A binder for this site on S-adenosylmethionine decarboxylase proenzyme from Marininema faces a mixed chemical problem. Greasy and aromatic side chains on the target's helices lie among charged and polar groups, so covering the former risks stripping water from the latter without offering them a partner.

The target's sequence: MEEYSTFGRHVAMDAWGVDFGLLNDATTLEKHMKDAAEKSGATVLSSQAKVFDPQGATVLVLLSESHISIHTYPEKGFAALDCYTCGYDVDPMVAIQYMLTVLKPTQAFEKVMRRGDGPIEVVKPVSPVKKRLVHQ

The starting design, a 90-residue minibinder: GFLDDFAAAMRALFFDFSGISGSLSPEEKYEFVLDEMDEFYDEEKAALLEEAAENGVSEEEVDALLEEMLDIYVEMRRELKDAFYAARNQ

In silico complex, binder last:
């Protein structure tokens, strides 16, 4: 480890309207979660998946850079995800966006937090104008 | 095509970075552009899915496009991050 940094970025994301079968398939979710982490540039160390009775799953993926996790409520079409990574080289939002392409929710809500550099800060835009640049 | 237009628009968000209020810190500008990229990306995915449903585009074709869009998104976020750290250091 070079110079230690306590800086990290933490993304929490709630996904609604997700397919029951996918949310209840811990093995498939575990594969996707590891793929998501790798896409973000993270190094996967290990993972665990737990299936709950009567339904639902939790997947935890340990990364060299911290973790990504998902908790599912198939009966509600709901998944709660979070990805926390230390340092600047891994982008946890990439992992979360990868999982969004997999889960295909009808609605998603996220918060991004900066940690380890003063108070925990919820990140938001500071812009007077929001425009669609691609739609001229 | 669609993917080329998407990539160009993502890159335009990156260059609009200098047009944001001059009173913002480099960190604030960086976070602004990240948020704009994420909002744009989410809206474009939704538009693709809507158009695919309207035109009967196969799920396989849609998944391939979504994967390409993700690759572009990942690259653009990495480029923005590199530019931010270069600017932050000097």
């Amino acid at each position: 480890m070079e110079e230690y940094s306590t800086f990290g970025r933490h993304v929490a994301m709630d996904a609604w309207g997700v397919d029951f079968g996918l949310l209840n398939d811990a093995t498939t979710l575990e594969k996707h979660m590891k793929d998501a982490a790798e896409k973000s540039g993270a190094t996967v160390l290990s993972s665990q998946a737990k299936v709950f009775d009567p339904q639902g799953a939790t997947v935890l993926v340990l990364l060299s850079e911290s973790h990504i996790s998902i908790h599912t409520y198939p009966e509600k079409g709901f998944a709660a995800l979070d990805c926390y990574t230390c340092g600047y080289d891994v982008d946890p939002m990439v992992a979360i966006q990868y999982m969004l392409t997999v889960l295909k929710p009808t609605q998603a809500f996220e918060k991004v937090m900066r940690r380890g550099d003063g108070p925990i800060e919820v990140v938001k835009p500071v812009s007077p104008v929001k425009k669609r640049l691609v739609h001229q | 095509g669609f993917l080329d237009d998407f990539a160009a628009a993502m890159r335009a968000l990156f260059f609009d970075f200098s047009g944001i209020s001059g009173s913002l810190s480099p960190e604030e500008k960086y976070e602004f552009v990240l948020d704009e990229m994420d909002e744009f990306y989410d809206e474009e995915k939704a538009a693709l899915l809507e158009e695919a449903a309207e035109n009967g585009v196969s799920e396989e074709e849609v998944d391939a496009l979504l994967e390409e869009m993700l690759d572009i998104y990942v690259e653009m976020r990495r480029e923005l991050k590199d530019a931010f750290y270069a600017a932050r250091n000097q």

All structures and outcomes here are computational, so every change in binding is predicted, not measured. At the start, the binder's second and third helices face the target, with the third laying Leu70, Tyr73 and Val74 across the area around target Val94, Gln97 and Tyr98. Mutations always refer to the binder, and each mutant is made from the running best and compared with it.

What does p.Leu70Lys/p.Tyr73Phe do to the starting design? The calculation strongly disfavors it. Leu70 lies against target Lys39, Gln97 and Tyr98, and Tyr73 against Val94 and Gln97, but the mutant cannot be placed reliably. A positive charge near Lys39 may be costly, though the lost tyrosine hydroxyl could also matter.

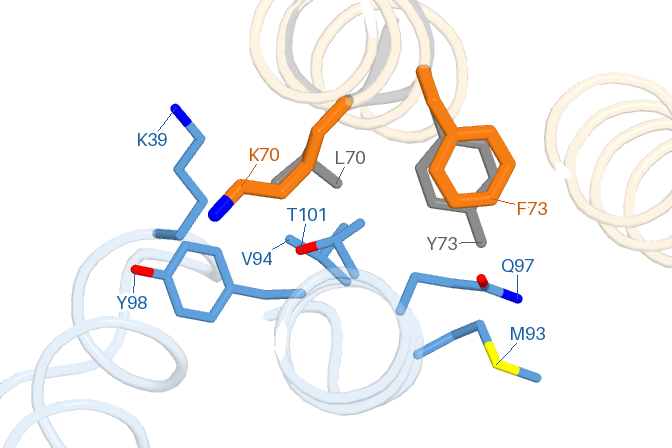
The p.Leu70Lys/p.Tyr73Phe mutant is overlaid on the earlier pose near target Lys39, Val94, Gln97 and Tyr98, with old side chains gray, new ones orange and target residues blue. Each close-up shows one of several predicted models, with close polar atoms joined by dashes; the text goes by what most predictions agree on, which may be fewer bonds.

How does p.Asp16Tyr/p.Arg77Gln fare? It is predicted to bind much more weakly, and its pose is uncertain. Binder Asp16 has no lasting contact, whereas Arg77 rests on target Met93 and forms a salt bridge with Asp91. Neutral glutamine cannot keep that charge pairing, a plausible cause that this double mutant does not isolate.

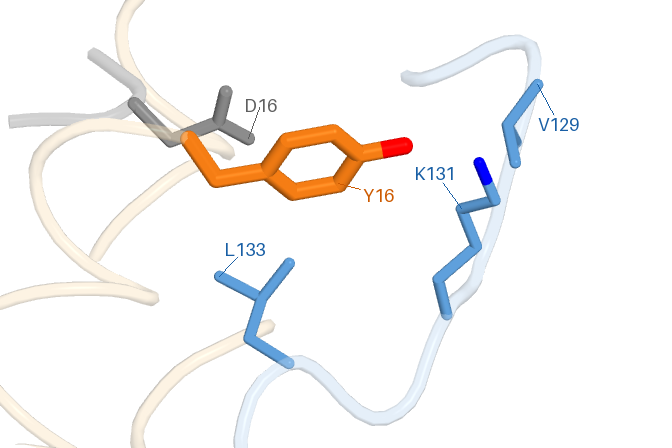
Here p.Asp16Tyr is laid onto the earlier pose near target Val129, Lys131 and Leu133.

And p.Lys45Ala/p.Asp71His? This mutant scores far below the running best. Binder Lys45 hydrogen-bonds to target Gln97, and Asp71 pairs with target Lys39. Alanine has no side-chain donor and histidine no negative charge, so either loss might explain why no dependable complex emerges.

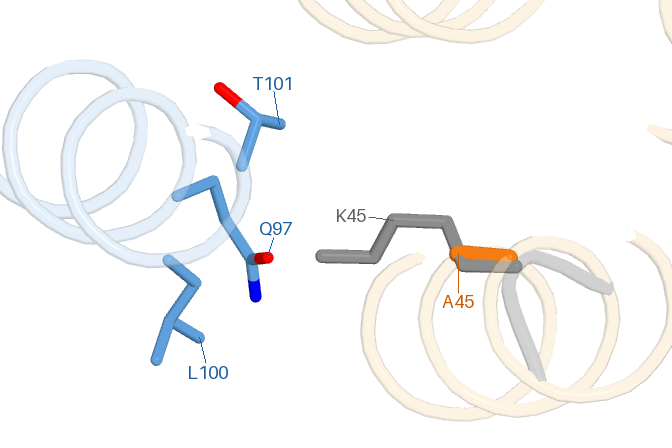
The overlay shows p.Lys45Ala beside target Gln97, Leu100 and Thr101.

What follows from p.Leu24Phe/p.Tyr41Ser? By the model, binding becomes far less likely, with no clear docking position. Leu24 sits in a binder loop without a steady target partner, while Tyr41, on the second helix, leans against target Gln97. Serine is probably too small to replace that ring.

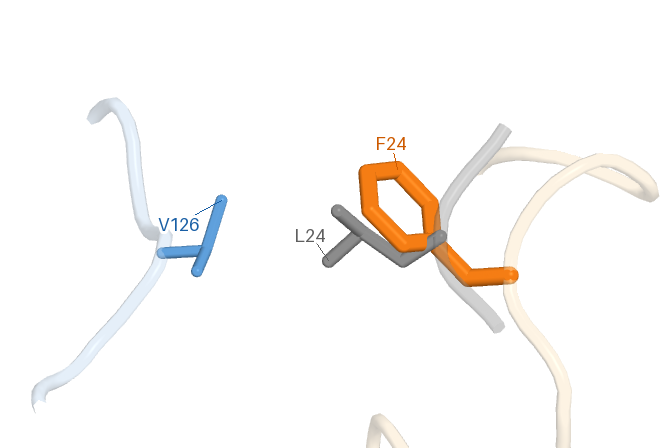
The p.Leu24Phe mutation is superposed on the earlier pose near target Val126.

What happens with p.Tyr85Ser alone? It scores about level with the running best and is not kept. Tyr85, late in the third helix, only grazes target Tyr88, and serine makes no steady contact. The pose shifts, bringing binder Arg88 against target Tyr88 while binder Lys81 loses its hydrogen bond to the backbone of target Asp89. These changes may offset each other.

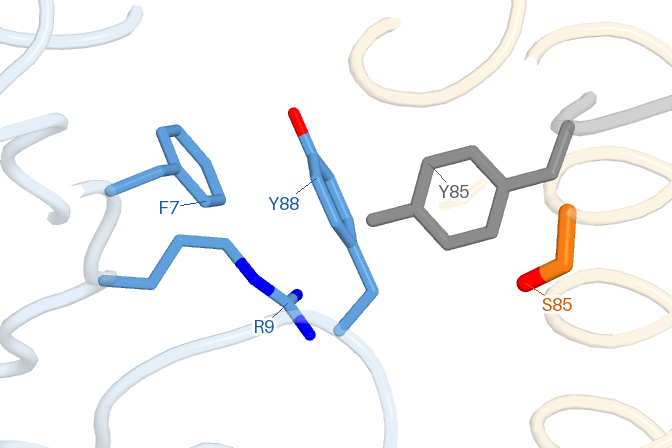
This view shows p.Tyr85Ser with target Phe7, Arg9 and Tyr88.

How does the charge reversal p.Asp38Arg turn out? It is predicted to impair binding. Asp38, on the second helix, touches target Met93, and with arginine the binder's placement becomes doubtful. The longer, positive side chain may fit poorly there, but the contacts do not establish why.

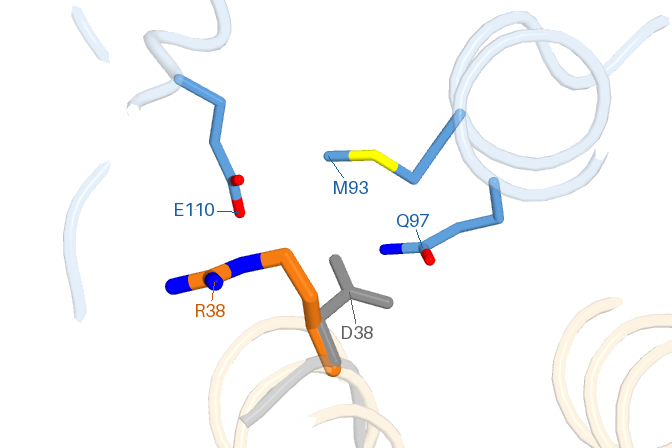
Set onto the earlier pose, p.Asp38Arg appears with target Met93, Gln97 and Glu110.

What about p.Glu31Lys, on the same helix? The mutant is heavily disfavored by the calculation. Glu31 only brushes target Arg114, yet with lysine the model finds no convincing arrangement. Since the mutation stands alone, this position matters more than its faint contact suggests, probably because lysine brings like charges together.

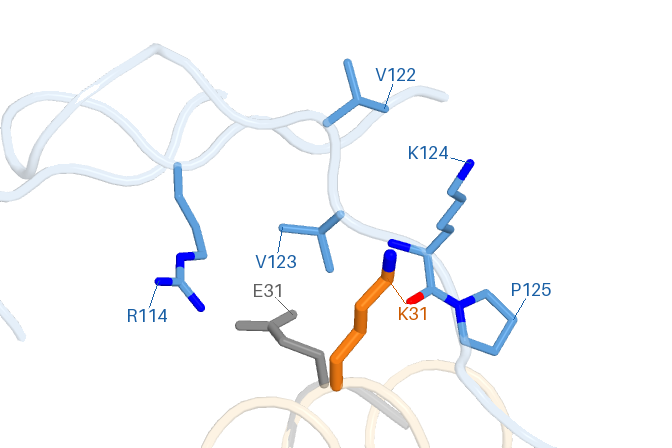
The overlay places p.Glu31Lys near target Arg114, Val122 and Lys124.

Where does p.Leu13Ile/p.Arg77Ile rank? It scores far below the running best and lacks a trustworthy pose. Leu13, in the first helix, has no regular target contact. Isoleucine at 77 offers a greasy surface but, like glutamine, cannot pair with target Asp91. Both results suggest a need for positive charge, although each involves a second mutation.

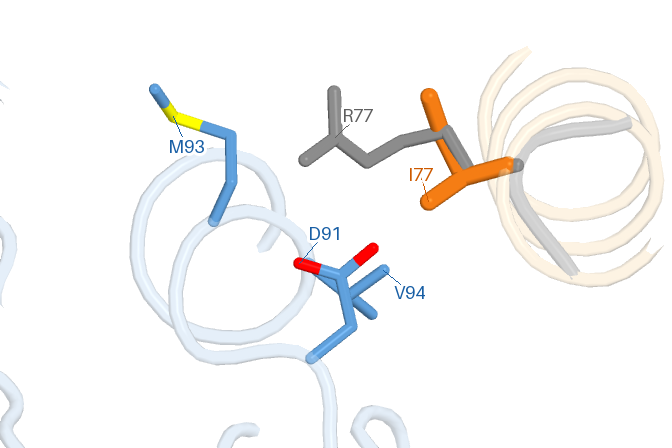
Here p.Arg77Ile is overlaid on the earlier pose beside target Asp91, Met93 and Val94.

What is the effect of p.Asp35Gln? It is predicted to bind more tightly and becomes the running best. Asp35, on the second helix, has no steady partner, whereas glutamine hydrogen-bonds to the backbone of target Lys124. Its extra reach and its amide, which can donate a hydrogen bond, probably suit this loop. The pose shifts, and binder Asp38 leaves target Met93.

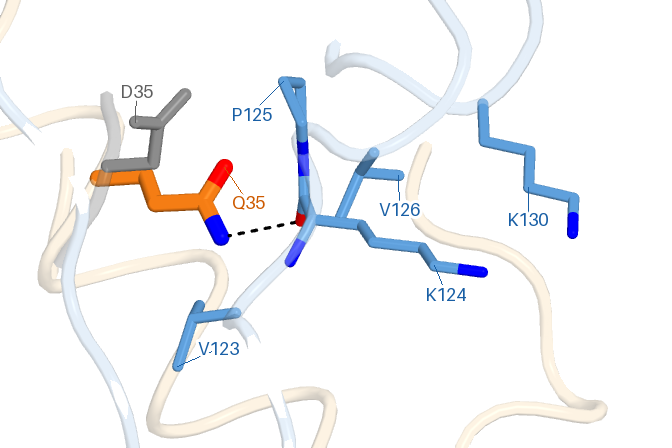
The close-up shows p.Asp35Gln with target Lys124, Pro125 and Val126.

With Gln35 in place, how does p.Tyr41Asp/p.Arg88Ile do? It is far less likely to bind, by the model, which cannot settle its position. Binder Arg88 has no persistent contact here, while Tyr41 still covers target Gln97. Aspartate, like serine, removes the broad ring, making position 41 the likelier culprit.

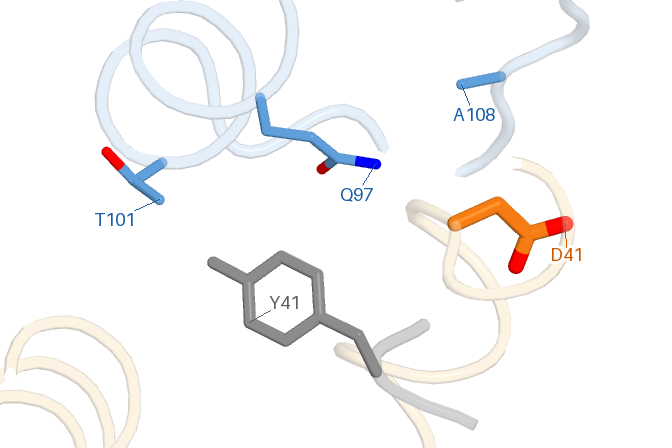
Superposed on the earlier pose, p.Tyr41Asp is drawn with target Gln97, Thr101 and Ala108.

What comes of p.Ser21Gln/p.Leu70Tyr? Predicted binding is much weaker, and the pose is unresolved. Ser21 is a binder loop residue with no stable contact, and Leu70 now rests against target Gln97 and Tyr98. Tyrosine may put a hydroxyl where it cannot find a partner, though the loop mutation is not excluded.

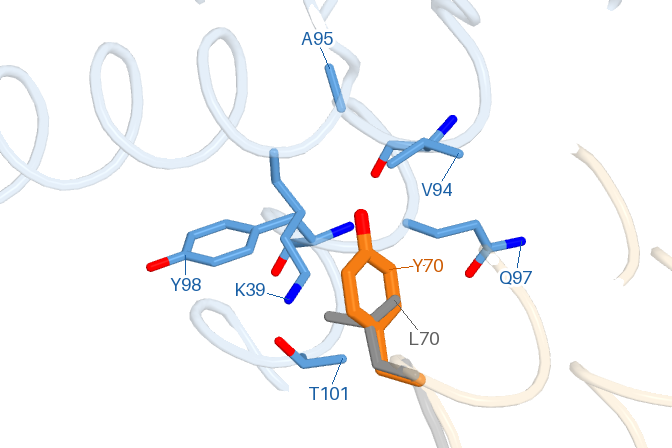
The overlay shows p.Leu70Tyr among target Lys39, Val94, Gln97 and Tyr98.

How does p.Glu31Lys behave in the Gln35 background? Again the calculation strongly disfavors it. In this running best, Glu31 forms salt bridges with target Arg9 and Arg114. Lysine would turn that attraction into repulsion, a reasonable explanation for the absence of a reliable pose.

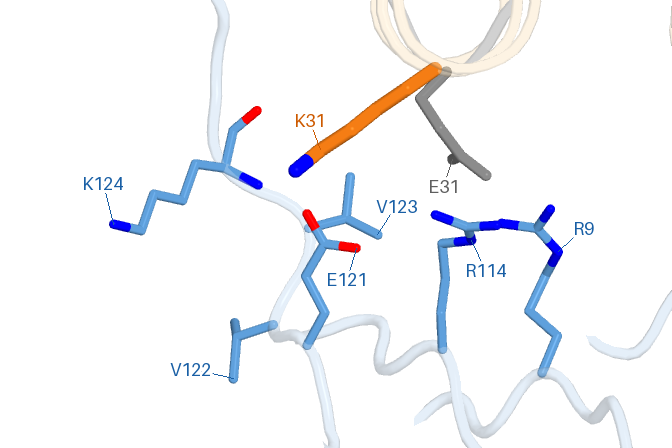
Here p.Glu31Lys is set onto the earlier pose near target Arg9 and Arg114.

What does p.Tyr41Gln/p.Asp63Tyr bring? It is predicted to impair binding severely, leaving the docking uncertain. The mutant gives up both the ring against target Gln97 and the salt bridge from binder Asp63 to target Lys104. Every replacement of Tyr41 so far has fared badly, but always alongside another mutation.

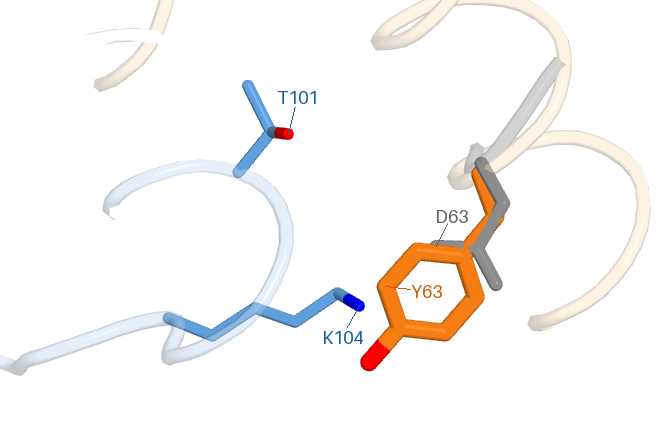
The p.Asp63Tyr mutation is overlaid on the earlier pose beside target Thr101 and Lys104.

And p.Asp71Glu/p.Asn89Ala? Predicted binding is essentially unchanged, so the running best stays. Glutamate at 71 keeps the salt bridge to target Lys39, and neither asparagine nor alanine at binder position 89 holds a contact. The charge pair appears to tolerate a longer side chain.

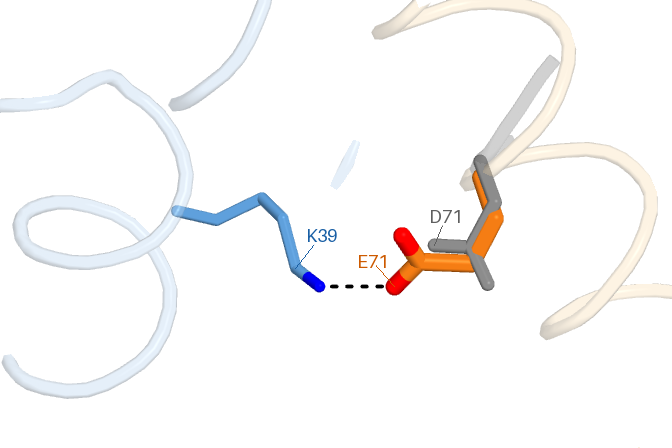
This view shows p.Asp71Glu with target Lys39.

How does p.Gln35Ala/p.Leu70Tyr compare? It scores far below the running best, with no credible placement. Alanine cannot make Gln35's hydrogen bond to the backbone of target Lys124, and tyrosine again replaces the leucine beside target Gln97 and Tyr98. The repetition adds suspicion against Tyr70 without isolating it.

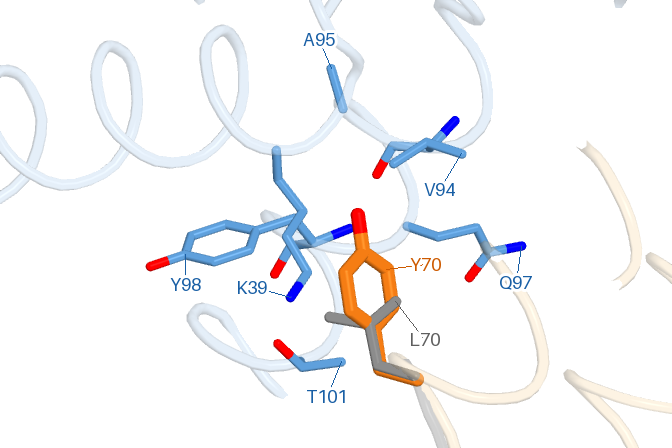
Laid onto the earlier pose, p.Leu70Tyr appears with target Lys39, Val94, Gln97 and Tyr98.

What does the model make of p.Leu34Phe/p.Leu70Ile? It rates binding as much less likely and cannot fix the pose. Binder Leu34 only skims target Arg9, while Leu70 meets Gln97 and Tyr98. Isoleucine is just as greasy as leucine but branches next to the backbone, so shape may matter at 70; alternatively, Phe34 may crowd its surroundings.

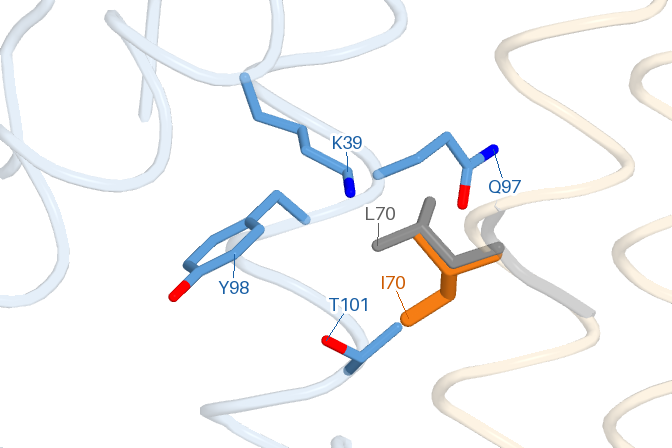
The overlay shows p.Leu70Ile near target Lys39, Gln97, Tyr98 and Thr101.

What happens with p.Glu67Met/p.Lys81Arg, both on the third helix? The calculation favors the pair, and it becomes the running best. Glu67 has no steady contact, but methionine settles against target Tyr98 and Thr101, where a flexible nonpolar chain seems apt. Lys81 only grazes target Tyr88 and Asp89, whereas arginine hydrogen-bonds to the Asp89 backbone.

The pose also shifts, so binder Phe84 meets target Tyr88, while binder Glu31 loses its bridge to target Arg9 and binder Arg77 comes close to that same positive residue. The net gain cannot be assigned to either mutation alone.

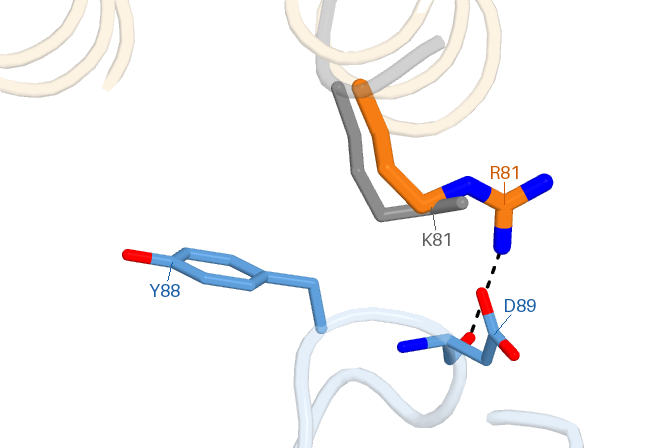
The close-up shows p.Lys81Arg with target Tyr88 and Asp89.

On that background, how does p.Leu70Phe/p.Tyr85Lys fare? It is predicted to improve binding and is carried forward. Phenylalanine keeps leucine's contacts with target Gln97 and Tyr98 and also reaches Lys39 and Val94. Lys85 trades tyrosine's contact with target Tyr88 and hydrogen bond to Asp89 for a salt bridge with Asp89, and binder Arg78 gains a hydrogen bond to the backbone of target Lys39.

A flat, wholly nonpolar side chain may suit position 70 better than charged lysine, branched isoleucine or hydroxyl-bearing tyrosine. However, backgrounds and accompanying mutations differ, and Lys85 may share the credit.

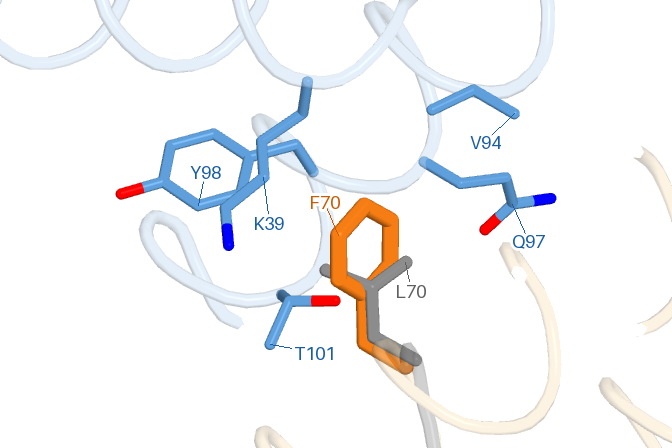
Here p.Leu70Phe is shown among target Lys39, Val94, Gln97 and Tyr98.

What does p.Asp16Glu change? It scores about the same as the running best and is not adopted. Asp16, on the first helix, has no lasting contact, and glutamate merely brushes target His135, apparently too lightly to matter.

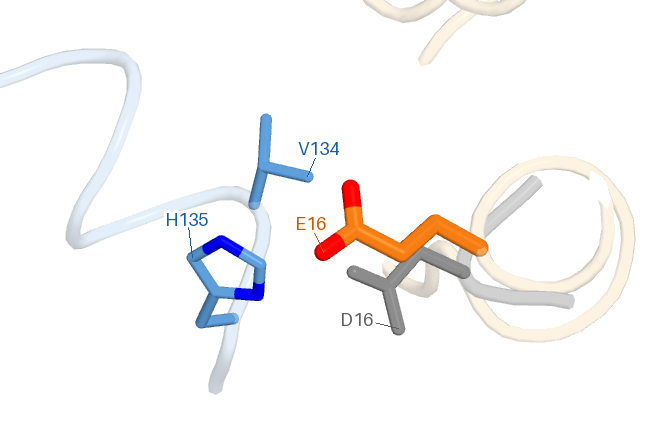
This view shows p.Asp16Glu near target Val134 and His135.

The best design overall carries p.Asp35Gln/p.Glu67Met/p.Leu70Phe/p.Lys81Arg/p.Tyr85Lys and scores far above the start, with a confidently predicted interface.

Its sequence: GFLDDFAAAMRALFFDFSGISGSLSPEEKYEFVLQEMDEFYDEEKAALLEEAAENGVSEEEVDALLMEMFDIYVEMRRELRDAFKAARNQ

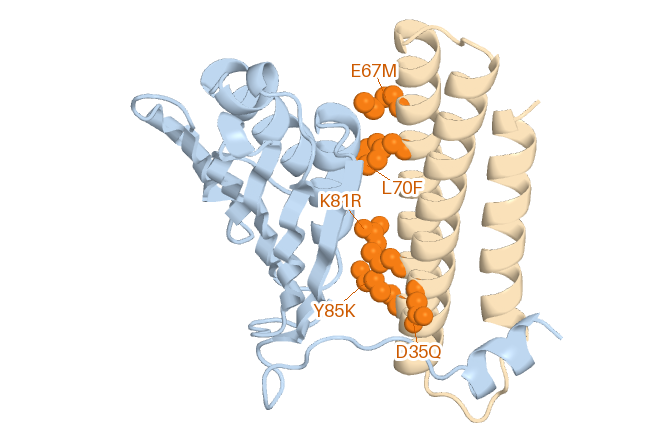
The whole final complex is shown with the target pale blue, the binder pale orange and the side chains that differ from the start as orange spheres.

The predictions favor a nonpolar center on the binder's third helix, with Met67, Phe70, Tyr73 and Val74 covering target Val94, Gln97, Tyr98 and Thr101. Matched charges surround it: binder Asp63 for target Lys104, aspartate or glutamate at 71 for Lys39, Arg77 for Asp91 and Lys85 for Asp89. Binder Arg78 and Arg81 add hydrogen bonds to the target's backbone, and Phe84 rests on target Tyr88.

On the second helix, they favor keeping Tyr41 and Lys45 at target Gln97, an acid at 31 facing Arg114, and glutamine at 35, which in the final model bonds to the backbone of target Val126 instead of Lys124. Binder Phe32 against target Val126, Lys131 and Val134, and Glu36 and Glu39 paired with Lys131, extend the modelled interface but are untested by mutation.

The clearest things to avoid, by the model, are lysine at 31 and, less severely, arginine at 38. Paired mutations also argue, less directly, against losing the ring at 41, removing the charges at 45, 63, 71 or 77, and placing lysine, tyrosine or isoleucine at 70.